Substitutions in a minibinder against a Brevundimonas DUF4232 protein

The target is a DUF4232 domain-containing protein from an unclassified Brevundimonas: MIQRAVLIATALSAGLAACGQAESPPPATPAVDPAPAEVGPAACRSADMQLATAGGDAGMGNRVAVLSVLNRGEGACELVGYPTVTLADKADRPLGSIEARQHPGAYFSQGDALRPVVVQPGARAYFDLAWNVMPHEGDGEVVCPIATTVRVAAPGDGAFAMLPMELTPCGGSVRVSPFRPTAEDEAPASRAA

The starting binder has 63 residues: DTYEMERKGYKLQRKVDDFIAKNGGITLEDFKEMAREFLKDDPNYERYYRDYVKFFKRFYRRL

Backbone model:
């Protein structure tokens, strides 16, 4: 006497088993880890760049060229940071004594953050190239080198695009700005006027 | 005369670059004060000062 009460209790425990079996949520949790975070298109290549002048300025012994970079590639590409600039003479020899120094912002404003520039096919990005034309008297400089070509590489690219352009950089350096989306570096709206 | 204005302007610019390096930046009012002091005895004071201030506004923008 008698498995009957035990069997009924076991059957009621089987009700818990149905609850446990039916209550097992699908192991599939909605994918919380989405595809890799990819932001923006591939980096621009120097081979897809076409250079031109887009403006200029002069004063206090400085010369400024605003250079444009046309995307001649088939797809959008991204420019981040500074161009690599090398100058060449009329014999197409690199002027290795001239250092290109990185300066933030249009006309070398302080504190500009490096921002990605997305360049659509047929669109342009811009940067500034500045040099001084006054011989550095304190160093006995009398004659400054003459460049006839500006070579520009996209960041991290070993190739370059060329622009025929004459300049006489004194003092052994030129200044380059970051890439930007507009020919003029407009003040932020909160700082306009 | 333009050569001299630019040659003196370059000398001022070197002082301005040193100021920026020491102070982390420069305002338009800082530049104007430096330019006045730099030019204080120059017979071309008004012309050079005007030219330098005009170029500074284009060349050394502030954020």
């Amino acid at each position: 006497m008698i498995q009957r009460a035990v069997l009924i209790a076991t059957a009621l425990s089987a009700g818990l088993a149905a609850c446990g079996q039916a209550e097992s949520p699908p192991p599939a949790t909605p994918a919380v880890d989405p595809a890799p975070a990819e932001v923006g298109p591939a980096a621009c290549r120097s081979a897809d760049m076409q250079l031109a002048t887009a403006g200029g300025d002069a004063g206090m012994g400085n010369r400024v060229a605003v250079l444009s970079v046309l995307n001649r590639g088939e797809g959008a590409c991204e420019l981040v940071g500074y161009p690599t600039v090398t100058l060449a003479d009329k014999a197409d020899r690199p002027l290795g004594s001239i250092e290109a120094r990185q300066h933030p912002g249009a006309y070398f404003s302080q504190g500009d953050a490096l921002r990605p520039v997305v360049v659509q096919p047929g669109a342009r990005a811009y940067f500034d190239l500045a040099w001084n034309v006054m011989p550095h008297e304190g160093d006995g400089e009398v004659v400054c080198p003459i460049a006839t070509t500006v070579r520009v590489a996209a960041p991290g690219d070993g190739a370059f695009a060329m622009l025929p352009m004459e300049l006489t950089p004194c003092g052994g350096s030129v200044r380059v700005s970051p890439f930007r989306p507009t020919a003029e570096d407009e003040a932020p709206a909160s700082r306009a006027a | 005369d333009t050569y001299e204005m630019e040659r003196k302007g370059y000398k001022l610019q070197r002082k301005v670059d040193d100021f920026i390096a020491k102070n982390g930046g420069i305002t338009l009012e800082d530049f104007k004060e430096m330019a006045r002091e730099f030019l204080k005895d120059d017979p071309n004071y008004e012309r050079y000062y005007r030219d330098y201030v005009k170029f500074f506004k284009r060349f050394y923008r502030r954020l």

The site centers on a target loop carrying Met60 and Gly61, with the adjoining strands and the loops around Phe108 and Met134. The binder has three helices and meets this surface mainly through helices 1 and 3. All structures and outcomes here are computed predictions, with no assay behind them.

The first mutant has asparagine in place of Asp42, a binder loop residue with no consistent target contact. The modelled interface deteriorates. Asn42 makes no consistent contact either, while binder Lys11 loses its salt bridge to target Glu137 and binder Arg58 its hydrogen bond to target Ala58. Any effect is presumably indirect.

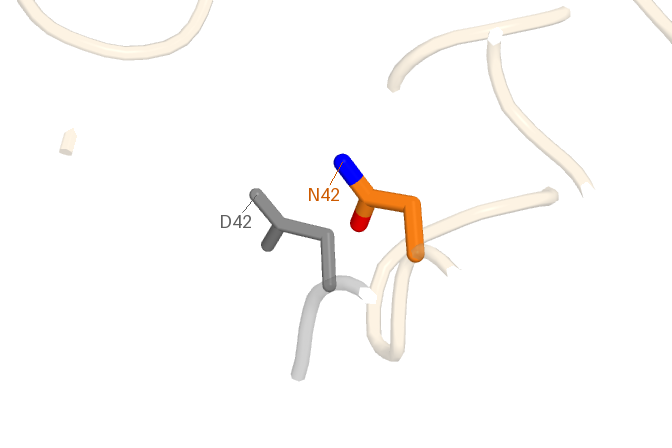
Asparagine (orange) in place of Asp42 (gray), with no target residue (blue in other close-ups) near enough to draw. These views use one predicted model apiece and draw its polar contacts as dashes; the description keeps to bonds found in a majority of the models.

Aspartate in place of Arg58 changes a helix 3 residue that forms a salt bridge with target Asp57 and a hydrogen bond to the Ala58 backbone. The substitution is computed to be unfavorable. Both interactions vanish and the new carboxylate sits near Asp57, so charge repulsion probably adds to the loss.

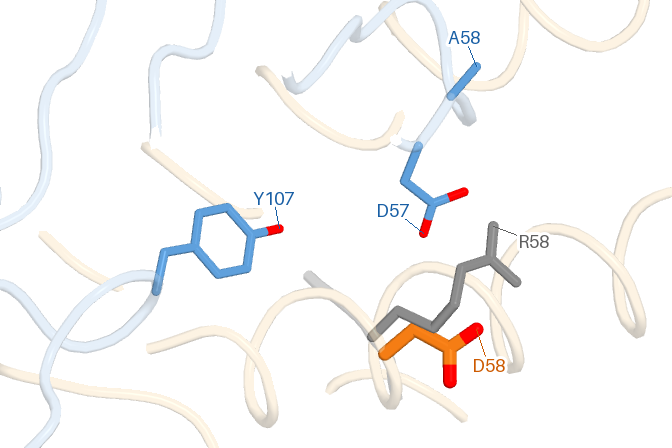
Aspartate in place of Arg58, with target Asp57, Ala58 and Tyr107.

On helix 1, asparagine in place of Gln13 shortens a side chain that hydrogen-bonds to target Asn62. Here the modelled interface deteriorates. Asn13 bonds instead to the target's Met60 backbone and Tyr107, which apparently do not make up for Asn62.

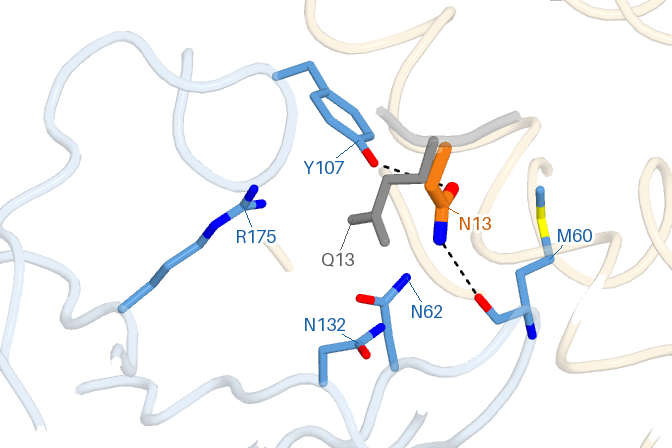
Asparagine in place of Gln13, near target Met60, Asn62 and Tyr107.

Asparagine in place of Leu12 alters the neighboring position, which rests against target Met60. The computed result is strongly unfavorable. Asn12 finds no stable contact, the binder shifts, and its Phe31 also leaves Met60. A polar amide probably spoils the hydrophobic enclosure around that methionine.

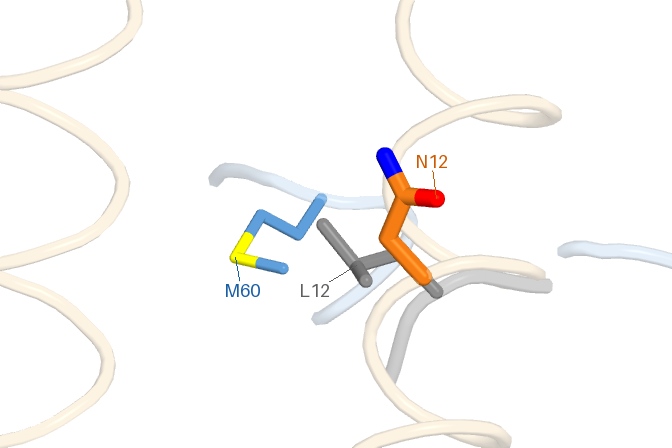
Asparagine in place of Leu12, beside target Met60.

Serine in place of Gln13 puts a small hydroxyl where the amide bonds to target Asn62. The modelled interface improves, and this mutant replaces the starting design as the current lead. Ser13 keeps the Asn62 bond, while binder Glu6 gains contact with target Gly59, and binder Tyr10 meets Gly61 and bonds to Asn132. The smaller residue may let helix 1 settle more snugly, outweighing the lost salt bridges from binder Arg7 and Lys11 to target Glu137.

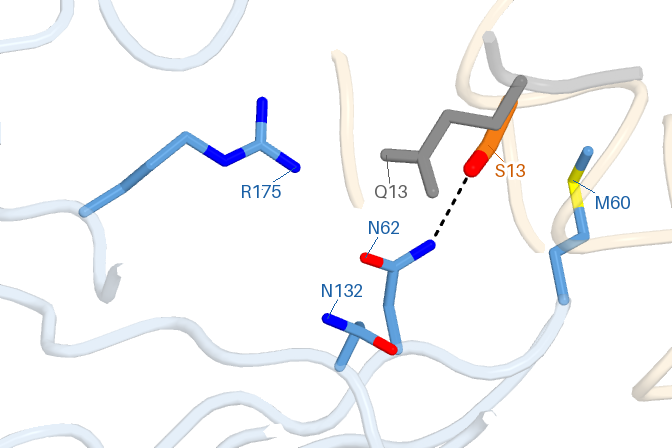
Serine in place of Gln13, with target Met60, Asn62, Asn132 and Arg175.

With Ser13 carried forward, the next mutant has isoleucine in place of Tyr10. This helix 1 tyrosine lies against target Gly61, Asn132, Met134 and His136, hydrogen-bonding to Asn132 and His136. The change is computed to be unfavorable. Ile10 retains a backbone bond to target Met60 and much of the packing, but loses His136 and the Asn132 bond, which likely explains the cost.

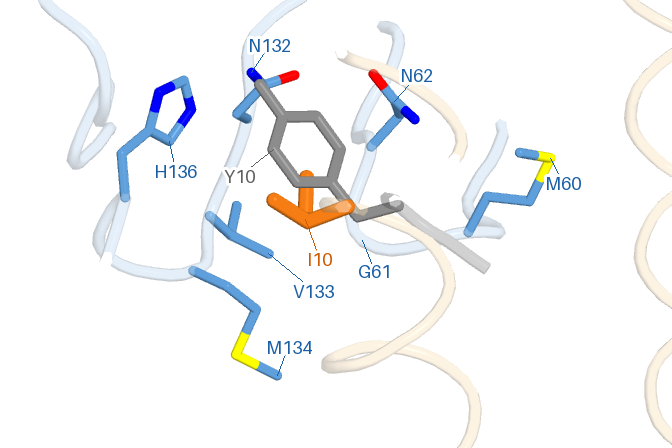
Isoleucine in place of Tyr10, among target Met60, Gly61, Asn132, Met134 and His136.

One turn earlier comes tyrosine in place of Glu6. The glutamate bonds to the backbone of target Met60 and Gly61, pairs with Arg63, and touches Gly59 and Met134. The modelled interface deteriorates sharply. The binder can no longer be placed reliably, so new contacts cannot be read; plausibly a bulky neutral ring cannot stand in for the carboxylate holding this loop.

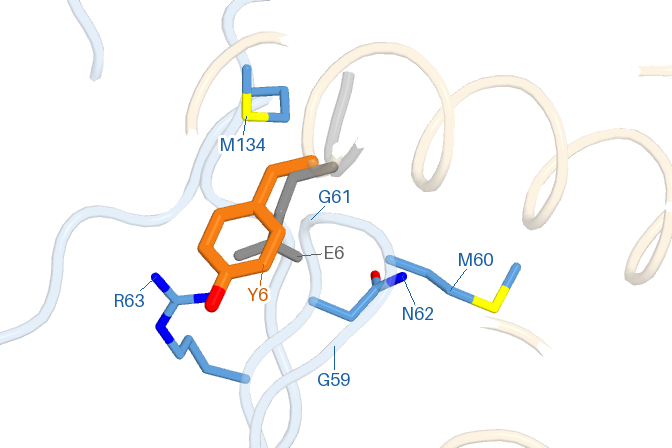
Tyrosine in place of Glu6, with target Gly59 through Arg63 and Met134.

Glutamine in place of Gly25 adds a side chain to a binder loop that only grazes target Gln110. The modelled interface comes out about level, and the substitution is not kept. Gln25 still only brushes Gln110. The binder shifts, gaining contacts with target Phe108 and Gln110 through other residues and losing one with Ala130, for no evident net benefit.

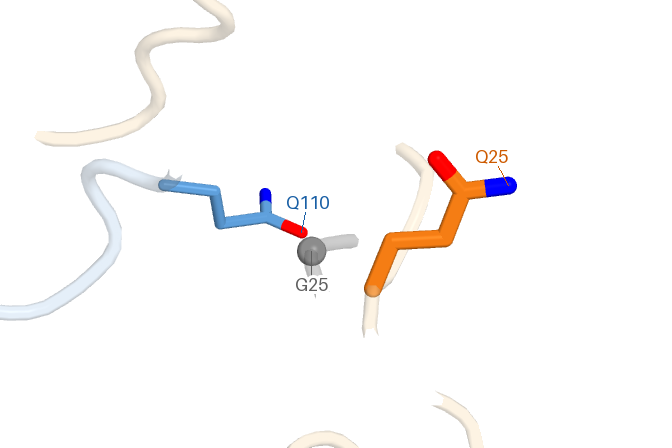
Glutamine in place of Gly25, beside target Gln110.

Phenylalanine in place of the binder's Tyr60 removes the hydroxyl from a helix 3 ring that touches target Ala106. This is computed to be unfavorable. The ring still meets Ala106, and although binder Phe59 loses target Ala130, the contacts offer no clear explanation.

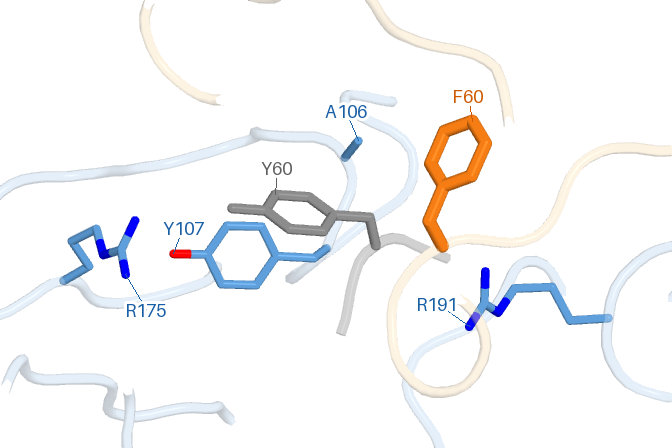
Phenylalanine in place of Tyr60, with target Ala106, Tyr107, Arg175 and Arg191.

Also on helix 3, leucine in place of Phe55 replaces a ring spread across target Asp57 through Met60 and Asn62. The modelled interface deteriorates markedly. Leu55 reaches only Gly59 and Met60, suggesting that this stretch, with its small alanine and glycine, needs a broad, flat face to cover it.

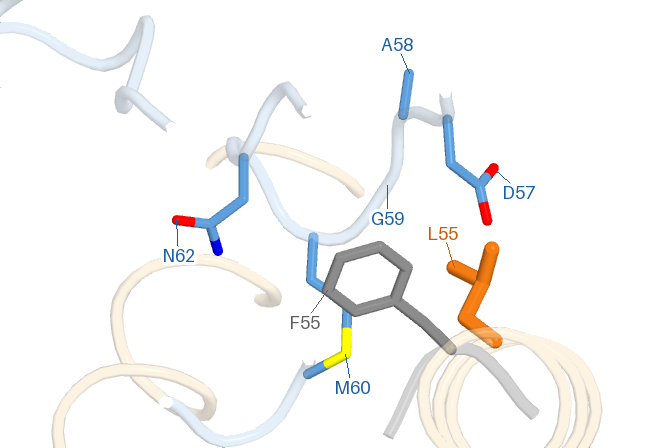
Leucine in place of Phe55, with target Asp57 through Met60 and Asn62.

Arginine in place of Tyr10 revisits the ring that bonds to target Asn132 and His136. The computed effect is unfavorable. Arg10 lies along Asn132, Met134 and His136, but bonds to the Met134 backbone instead. Like isoleucine, it gives up tyrosine's side-chain hydrogen bonds, and in both mutants the returning salt bridges to target Glu137 seem insufficient compensation.

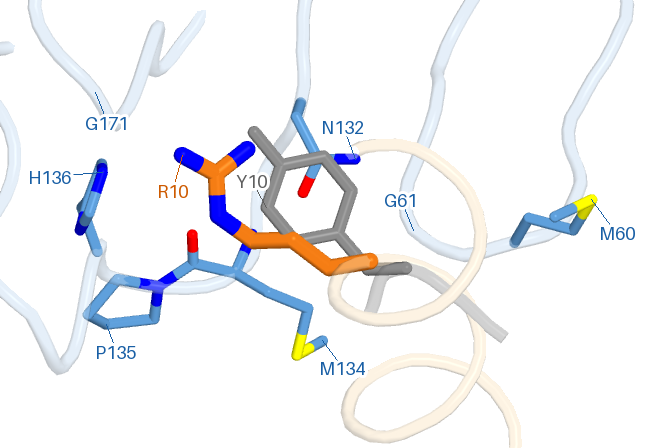
Arginine in place of Tyr10, near target Met60, Asn132, Met134 and His136.

Valine in place of Arg7 changes a helix 1 residue that merely skims target Met134. Relative to the current lead, the modelled interface deteriorates. Val7 makes fuller contact with Met134, but binder Tyr10 loses its bond to target Asn132. That loss, or valine's low helix propensity, may be responsible.

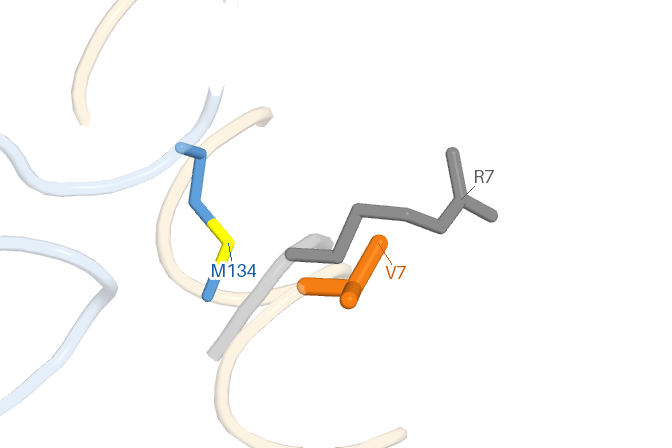
Valine in place of Arg7, beside target Met134.

Methionine in place of Phe59 exchanges a helix 3 ring that contacts target Val64, Tyr107, Ala130 and Arg175. The substitution is computed to be favorable and joins Ser13 in the current lead. Met59 lies against target Asp57 and Phe108, and binder Val16, Ile20 and Phe55 now meet Phe108 too. The flexible chain probably makes room for that target ring between helices 1 and 3.

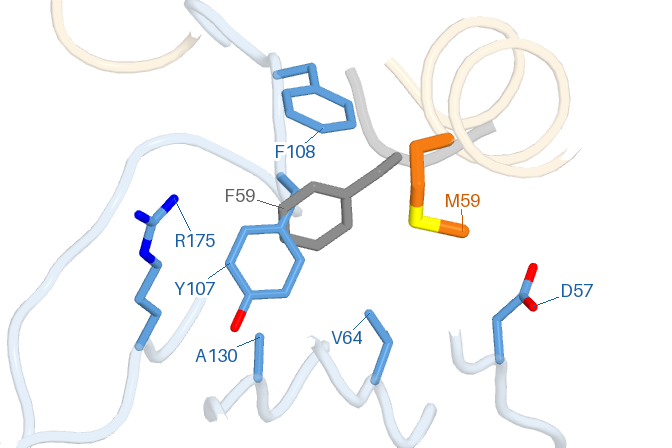
Methionine in place of Phe59, with target Asp57, Val64, Tyr107, Phe108, Ala130 and Arg175.

Serine in place of Tyr52 removes a helix 3 ring that leans on target Met60. A large deterioration of the modelled interface follows. Ser52 scarcely reaches Met60, the binder shifts, and its Val16 parts from target Phe108. Serine is likely too small to shield this side of the methionine.

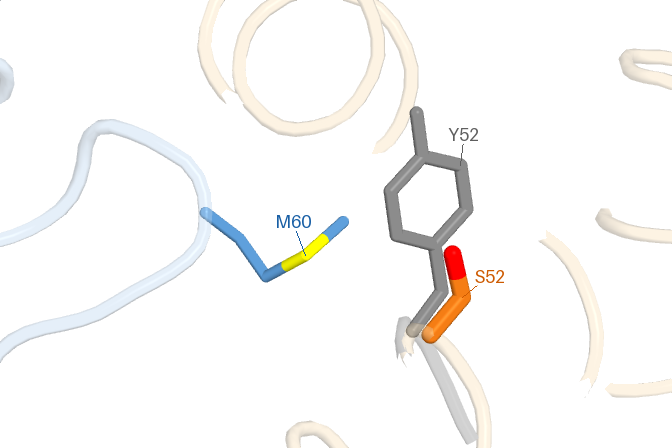
Serine in place of Tyr52 near target Met60, with the old binder laid onto the new pose.

Phenylalanine in place of Val16 enlarges a helix 1 residue in contact with target Phe108. It is computed to be unfavorable. Phe16 only brushes target Met60, while binder Ile20, Phe55 and Phe56 all lose Phe108. The added ring may crowd the target's ring out.

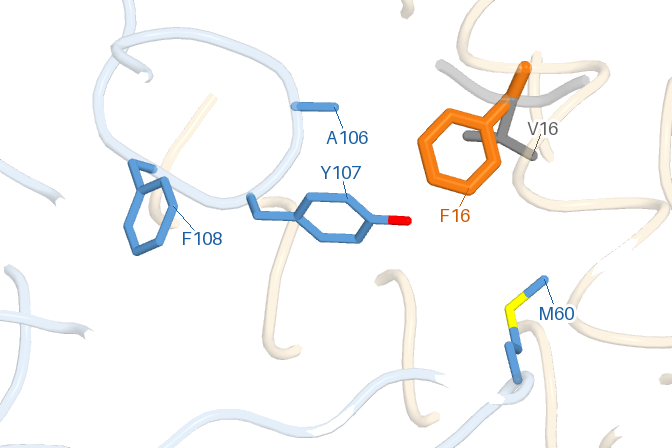
Phenylalanine in place of Val16, with target Met60, Ala106, Tyr107 and Phe108.

The best design carries serine in place of Gln13 and methionine in place of Phe59, and its confidently modelled interface is much improved over the start: DTYEMERKGYKLSRKVDDFIAKNGGITLEDFKEMAREFLKDDPNYERYYRDYVKFFKRMYRRL

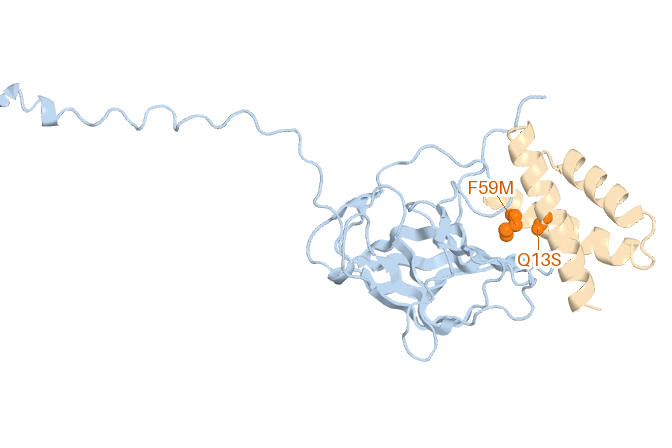
The final complex, with the target pale blue, the binder pale orange, and the Ser13 and Met59 side chains as orange spheres.

The predictions favor a binder that encloses two hydrophobic target residues. Met60 is surrounded by binder Leu12, Phe31, Tyr52 and Phe55, with leucine preferred at 12 and aromatic rings at 52 and 55. Phe108 is received by a patch including binder Val16, Ile20, Phe55, Phe56 and Met59, where a compact residue at 16 and a flexible one at 59 fare better than phenylalanine.

Around these, the favored polar residues are glutamate at 6 for the target's loop backbone and Arg63, tyrosine at 10 for Asn132 and His136, serine at 13 for Asn62, and arginine at 58 for Asp57. The predictions argue against shrinking the hydrophobic residues around Met60 or making them polar, putting a bulky ring at 6, setting an acid opposite Asp57, or trading Tyr10's hydrogen bonds for salt bridges to target Glu137.